Scientist: The target is the N-terminal domain of a bacterial NifU-like protein, from a family involved in iron-sulfur cluster assembly, and the binder is a 92-residue minibinder.

Target: MHEAIRTYYQKLLKTGFEYTGEIKNASIFLKTFGAVSPVCGSPDDFLFLYIQVDNNRISDIKYQCITDPTTNVAIEVLCSLVKGKTLEEASLLKADAFNQFLGCEDELMQEKAEFLLEFLKEEVLRYKTQTK

Starting binder: NKYLEKIIEYFKELIKLIESGKNDVKKQKELYDKIKKYYKKLVESGKKASNALQTLIQILKNDLQEGGEIEESLDLIKENLKKLEDEAKKDQ

Predicted structure:
């Protein structure tokens, strides 16, 4: 784990994982499990991601998970980057935004970011087709 | 909530084990596995997981799977467990 990522993770352990929680009747709800997801590091891992959309904008985002430390950092960065964005802005995010946020370049973090962003883009598209 | 009560019980057992000084890593990992099982059941049942519970899970992940030192985290575990217990009492 890159030192900058470890530093951020240690901060989260001490101050709290900011985006932990759930949203009842979330506009977008994602589930993924370790057996089928490259973001989950072991079979027991999972991620539930909840997104509230108001007027084409992400008004709230929450998650619940058991994941490896790098993935939990990636999820927290994703939440920080997309909260308050329009669905279009969120869909245009690239993995290097995670590098900029963390102040480092890390191959594993980029892999996690690419998966999470693709996952988000697919669900945003699905949401738009349902609500049009 | 029976899943949350089990999680709290296992964390209390874990604290006693760490405080004993026996350094029984195998038993620590067995307790962690039980905690993960009940956390997953809690989330799947649609019950709210708290910030304190996520922090506790990640402390164990870091210390028991990722090479951290669980004894150095004892105070942080106790702090978050107290928060979790207080939250559980309010929900009853």
């Amino acid at each position: 784990m890159h030192e900058a990522i470890r530093t951020y993770y240690q901060k989260l352990l001490k101050t709290g994982f900011e985006y932990t929680g759930e949203i009842k009747n979330a506009s977008i709800f994602l589930k993924t499990f370790g057996a089928v997801s490259p973001v989950c590091g072991s079979p027991d891992d999972f991620l539930f991601l909840y997104i509230q959309v108001d007027n084409n904008r992400i008004s709230d985002i929450k998650y619940q998970c058991i994941t490896d430390p790098t993935t939990n950092v990636a999820i927290e960065v994703l939440c920080s980057l997309v909260k308050g964005k329009t669905l279009e802005e969120a869909s245009l995010l690239k993995a290097d935004a995670f590098n900029q946020f963390l102040g480092c370049e890390d191959e594993l973090m980029q892999e996690k970011a690419e998966f999470l962003l693709e996952f988000l883009k697919e669900e945003v598209l699905r949401y738009k087709t349902q609500t049009k | 909530n029976k899943y949350l009560e089990k999680i709290i019980e296992y964390f209390k057992e874990l604290i006693k084990l760490i405080e004993s000084g026996k350094n029984d890593v195998k038993k620590q990992k067995e307790l962690y596995d039980k905690i993960k099982k009940y956390y997953k059941k809690l989330v799947e049942s649609g019950k709210k997981a708290s910030n304190a519970l996520q922090t506790l899970i990640q402390i164990l992940k870091n210390d028991l799977q990722e090479g951290g030192e669980i004894e150095e985290s004892l105070d942080l575990i106790k702090e978050n467990l107290k928060k979790l217990e207080d939250e559980a009492k309010k929900d009853q």

What is the site like?

Colleague: The target offers a strand surface with F33, F46, F48 and I66, an acidic loop with D44 and D45, and a region formed by Y9, L13, F17 and N72. The binder meets it mainly with helices 2 and 3. Every structure and outcome here comes from prediction, and none from measurement.

Scientist: The first trial is T55M+L76I. Binder T55, in helix 3, grazes target L13, G16 and F17, while L76, in helix 4, grazes L13. What happens to predicted affinity?

Colleague: It falls, and no reliable pose emerges. Either edit could be responsible, so the starting design remains the current lead.

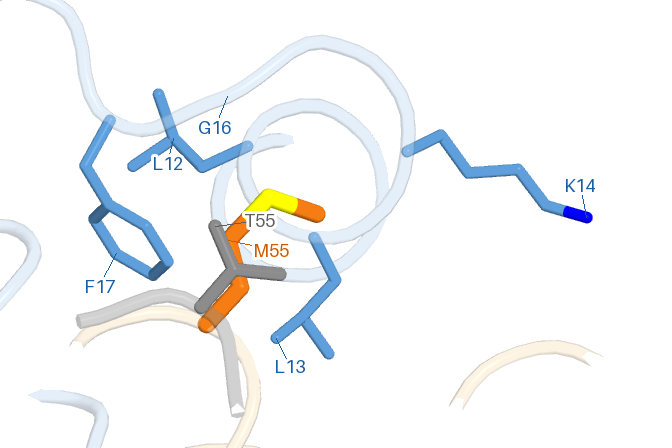
T55M near target L13, G16 and F17, with the old side chain gray, the new one orange and target residues blue. In every panel, a dashed line is a polar contact in that particular model; the text goes by what most predictions agree on, which may be fewer bonds.

Scientist: Claim: T55M alone, at that same light contact, gives a better predicted binder than the current lead. Agree or disagree?

Colleague: Disagree; it is predicted to bind worse, again without a dependable pose. This edit is enough to do harm, perhaps because methionine is too long for the space.

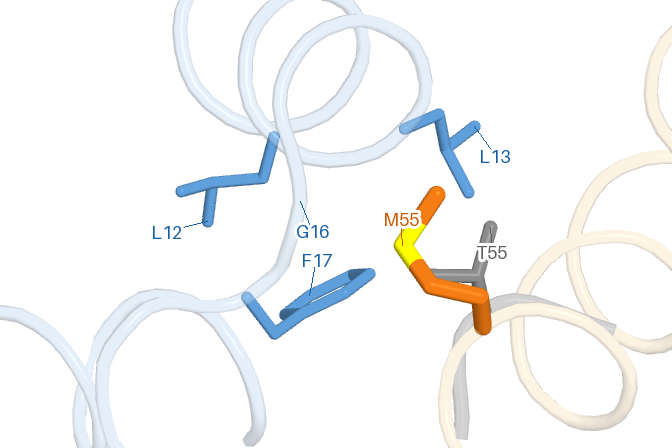
T55M beside target L12, L13, G16 and F17.

Scientist: Assume E44Q is introduced in helix 2, where binder E44 brushes target F48. Is binding predicted to drop?

Colleague: No, it is predicted to stay level, and the edit is not kept. Glutamine lightly touches target F33 and F48, so the negative charge seems dispensable at this peripheral position.

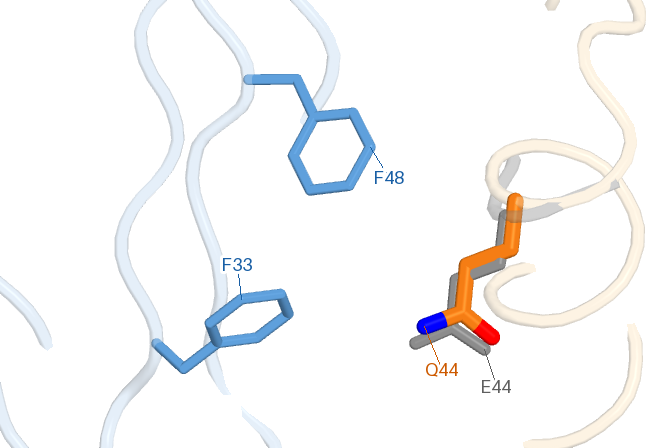
E44Q beside target F33 and F48.

Scientist: Binder Q58, in helix 3, hydrogen-bonds to target Y9, N72 and the T67 backbone, and rests against Y9, F17 and N72. Tag the prediction for Q58E: better, worse or tie.

Colleague: Worse, with no trustworthy pose. Glutamate keeps the shape but cannot donate hydrogen bonds as the amide does, and it probably puts a charge in a sheltered spot.

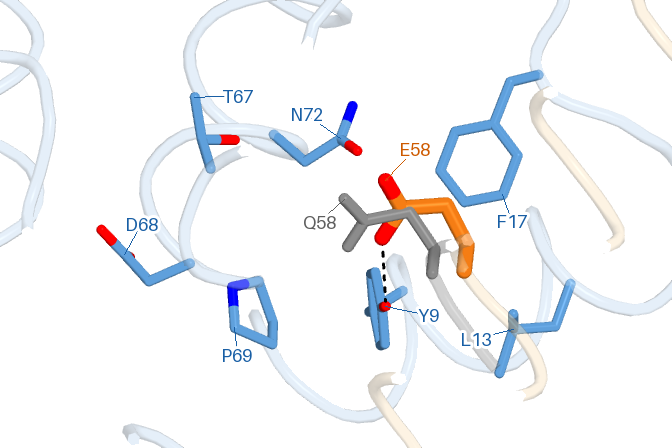
Q58E among target Y9, F17, T67 and N72.

Scientist: Binder I57, also in helix 3, just reaches target I66. Following I57R, how does predicted binding compare with the current lead?

Colleague: It is far worse, and the binder cannot be placed with confidence. A charged group is probably unwelcome beside the hydrophobic I66.

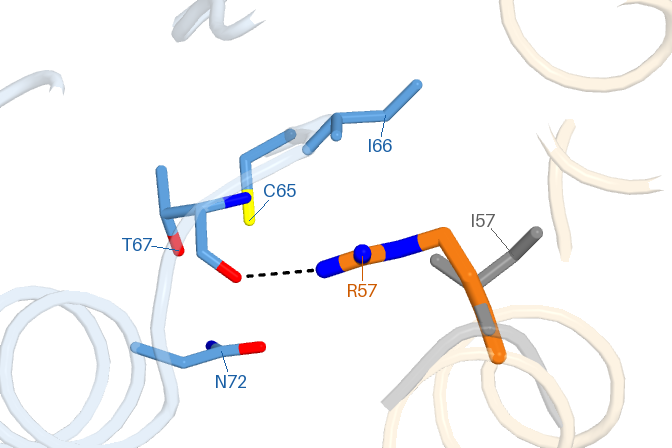
I57R near target C65, I66, T67 and N72.

Scientist: Binder I59, on the same helix, skims target L13. What does I59R do to predicted affinity?

Colleague: Affinity falls in the prediction, and the pose is uncertain. So light a contact explains little, though isoleucine may also support the binder's own hydrophobic core.

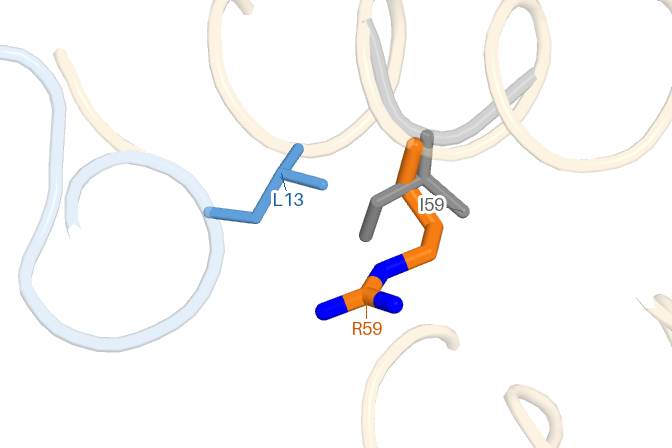
I59R beside target L13.

Scientist: Binder Q54, in helix 3, lies against target F17 and T20 and hydrogen-bonds to N72 and the C65 backbone. Claim: Q54R improves predicted binding. Agree?

Colleague: Disagree; it is predicted to bind worse, with no convincing pose. Arginine is longer and its side chain only donates hydrogen bonds, so it probably cannot reproduce glutamine's fit.

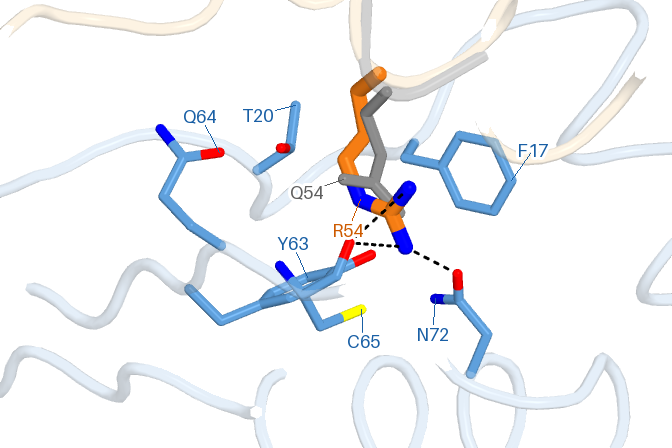
Q54R among target F17, T20, C65 and N72.

Scientist: Assume I59S instead replaces the isoleucine that skims target L13. Is binding predicted to drop?

Colleague: Yes, it is. Serine still grazes L13, but binder Q54 loses its bond to the target C65 backbone, and binder E66 leaves target P69. With both large and small polar replacements faring worse, I infer that a hydrophobic residue here helps position the helix.

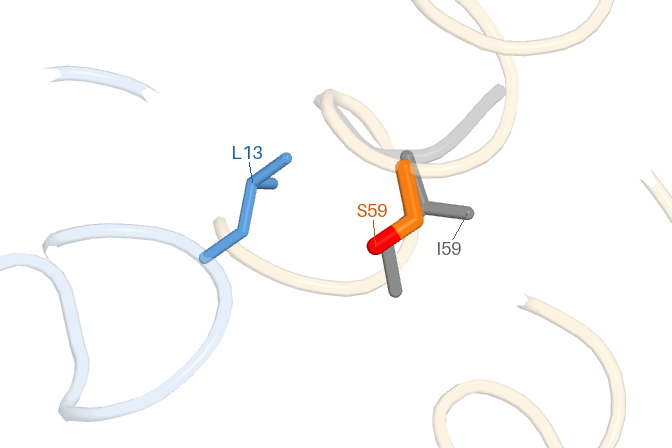
I59S beside target L13.

Scientist: In E44K+I57M, the old binder residues lightly touch target F48 and I66, respectively. Is the prediction better, worse or a tie?

Colleague: Better, and this becomes the current lead. Binder K44 has no lasting target contact, M57 grazes I66, and binder K40 gains a salt bridge with target D44. Binder N51 and Q54 lose hydrogen bonds to the target backbone, and binder N62 leaves target Y9. Methionine stays hydrophobic, and lysine may suit the target's acidic loop, but neither edit can be credited separately.

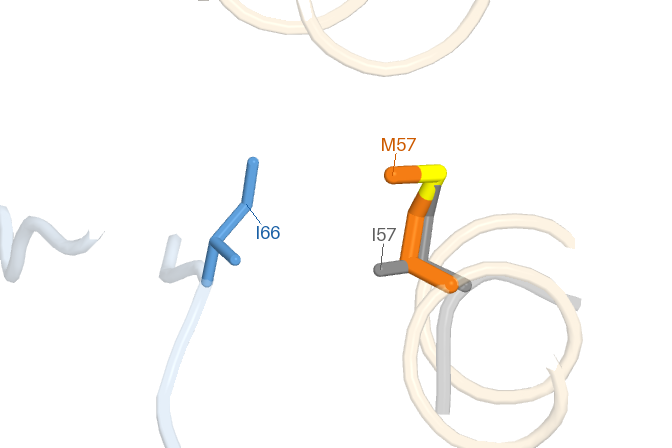
I57M beside target I66.

Scientist: Binder A49, in a loop, touches target Q64 and hydrogen-bonds to it through its backbone. Binder Q58 bonds to target Y9, T67 and N72. Following A49V+Q58L, how does predicted binding compare?

Colleague: It is far worse than the current lead, with no credible pose. Leucine cannot make glutamine's side-chain hydrogen bonds, and valine may crowd the loop. Their effects cannot be separated.

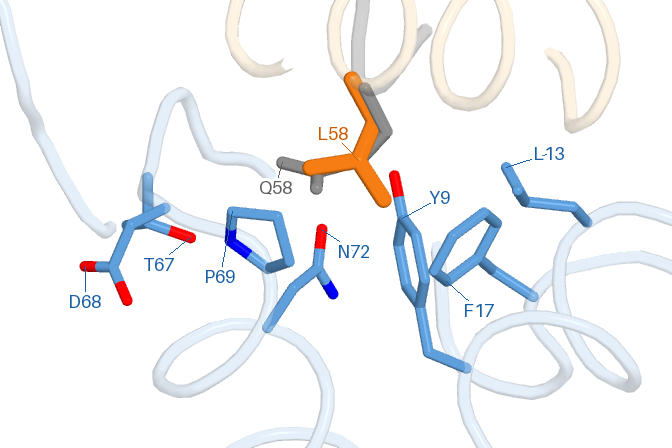
Q58L among target Y9, F17, T67 and N72.

Scientist: Binder V43, in helix 2, nestles against target F46, F48 and Q64, and loop residue S50 brushes target T20. What happens to predicted affinity with V43L+S50N?

Colleague: It falls. N50 still brushes T20, but L43 loses F48. Binder Y39 and A49 also lose hydrogen bonds to target C65 and Q64, despite new contacts elsewhere. Leucine may fit poorly, though S50N could contribute.

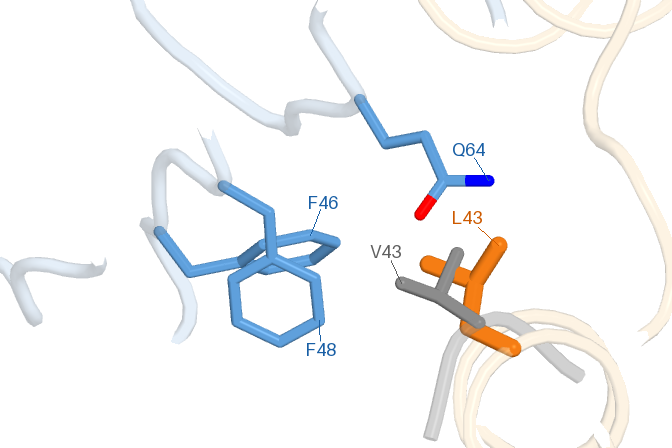
V43L against target F46, F48 and Q64.

Scientist: Binder K40, in helix 2, touches target F46 and forms a salt bridge with D44, while binder Q58 has its bonds to target Y9, T67 and N72. Claim: K40F+Q58R is predicted to beat the current lead. Agree?

Colleague: Disagree; it is predicted to bind far worse, and no pose is reliable. The earlier edits at binder position 58 make arginine a suspect, but this pair cannot settle it.

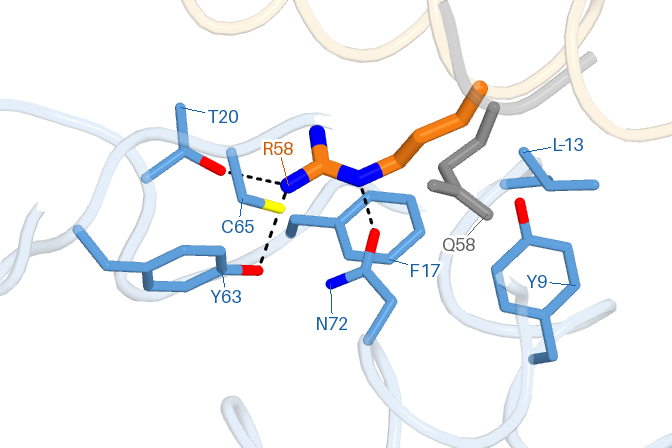
Q58R near target Y9, F17, T20 and N72.

Scientist: Binder N51, early in helix 3, now only grazes target G16, F17 and T20. Assuming N51Q, is binding predicted to drop?

Colleague: No, it is predicted to rise greatly, making this the current lead. Q51 lies against target F17 and hydrogen-bonds to the backbone of F17 and E18. The extra methylene probably brings the amide within reach of that loop. Binder A49 also gains contact with target G21, although it and binder Y39 lose hydrogen bonds.

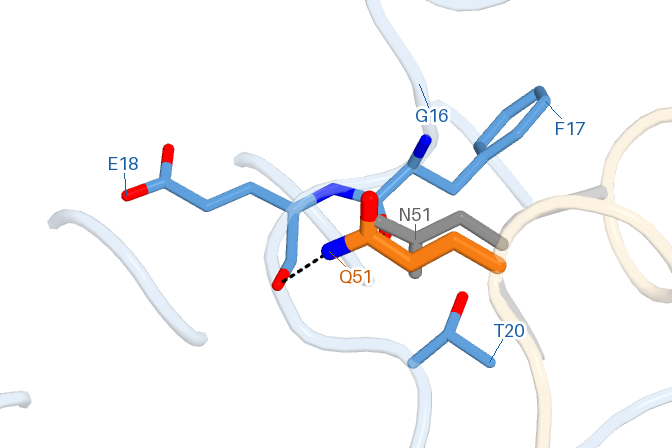
N51Q beside target G16, F17, E18 and T20.

Scientist: Now take V43L alone, where the binder's valine meets target F46, F48 and Q64. Which tag fits the prediction: better, worse or tie?

Colleague: Worse. Leucine again loses F48, and binder A49 comes away from target G21 and Q64, although binder Y39 regains its hydrogen bond. Compact valine seems to seat this part of the binder better.

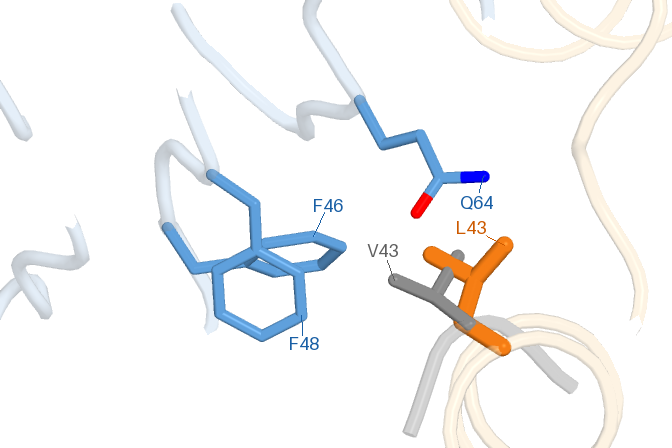
V43L beside target F46, F48 and Q64.

Scientist: Binder K40 touches target F46 and pairs with D44. Following K40F alone, how does predicted binding compare with the current lead?

Colleague: It is better, and the edit is kept. The salt bridge goes, but F40 settles against target F33, F46 and F48, and binder Y39 recovers its bond to the target C65 backbone. Covering that aromatic patch probably outweighs an exposed ion pair. This also points to Q58R as the problem in the earlier combination.

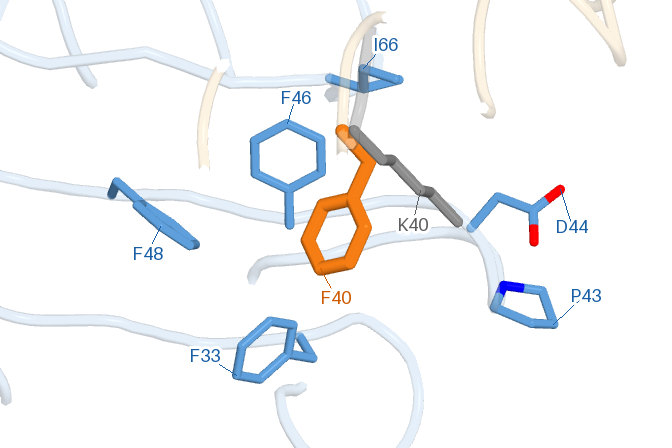
K40F near target F33, D44, F46 and F48.

Scientist: Binder Q51 rests on target F17 and bonds to the F17 and E18 backbone. What happens to predicted affinity with Q51H?

Colleague: It falls sharply. Histidine keeps the F17 bond but merely touches E18. Binder Q54 loses its bond to target C65, and binder T55 leaves target F17. A rigid ring probably cannot match glutamine's reach and geometry.

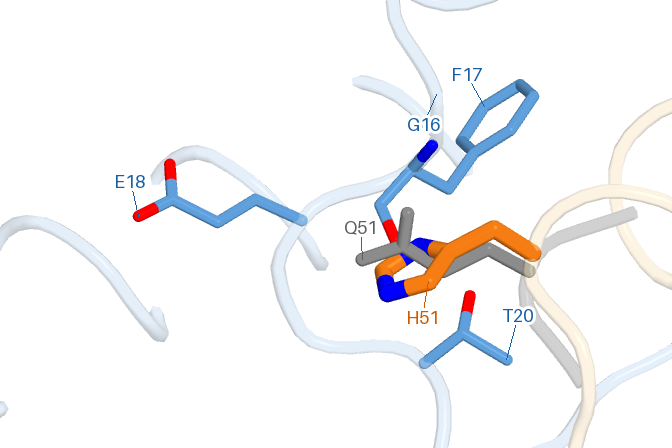
Q51H beside target G16, F17, E18 and T20.

Scientist: Binder Q58 bonds to target Y9, T67 and N72, and binder N62, in helix 3, touches target P69. Claim: Q58R+N62F improves predicted binding. Agree or disagree?

Colleague: Disagree; it is predicted to bind far worse. R58 bonds to target Y9, T20 and N72 but loses T67, while F62 meets target M1, R6, Y9 and Q10. Binder K36, Y39 and F40 lose contacts with target I66, C65 and F48, respectively. The bulkier pair may shift helix 2 out of place, though neither edit is isolated.

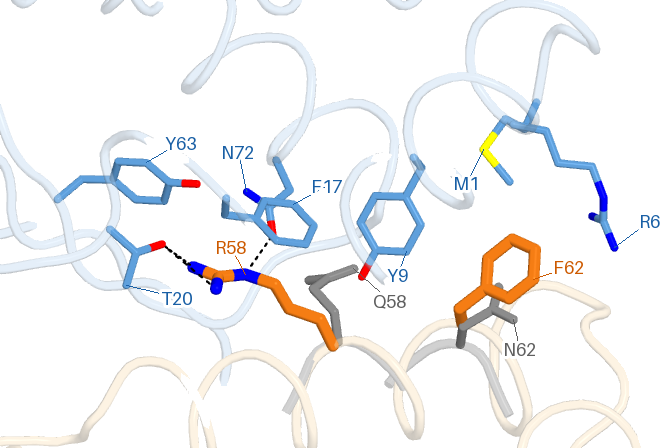
Q58R and N62F near target M1, R6, Y9, F17, T20 and N72.

Scientist: Which design comes out best overall?

Colleague: The one carrying K40F+E44K+N51Q+I57M. It is predicted to bind far better than the start, with a confidently modelled interface.

Final binder: NKYLEKIIEYFKELIKLIESGKNDVKKQKELYDKIKKYYFKLVKSGKKASQALQTLMQILKNDLQEGGEIEESLDLIKENLKKLEDEAKKDQ

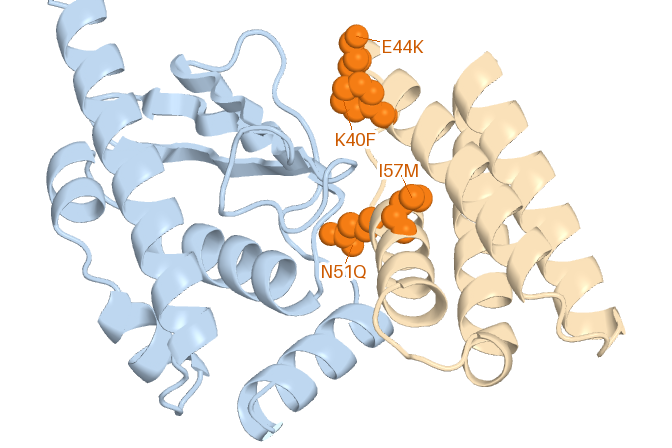
The final complex, with the target pale blue, the binder pale orange and the side chains that differ from the start as orange spheres.

Scientist: What does this target want from a binder?

Colleague: The predictions favor hydrophobic cover for target F33, F46, F48 and I66, with phenylalanine at binder position 40 and compact valine at 43, alongside Y39. They also favor glutamines at binder positions 51, 54 and 58, whose neutral amides bond to the target backbone and nearby side chains. Binder K36 and K61 pair with target D44 and D45 in the model, though no trial tests them.

Around that core, the predictions favor a small residue such as threonine at binder position 55 and hydrophobic ones at 57 and 59, while 44 appears tolerant. They argue against arginine at 54, 57 or 59, serine at 59, histidine at 51, and added bulk at 43 or 55. Every variant that replaces binder Q58 is predicted to bind worse, so that glutamine is best left in place.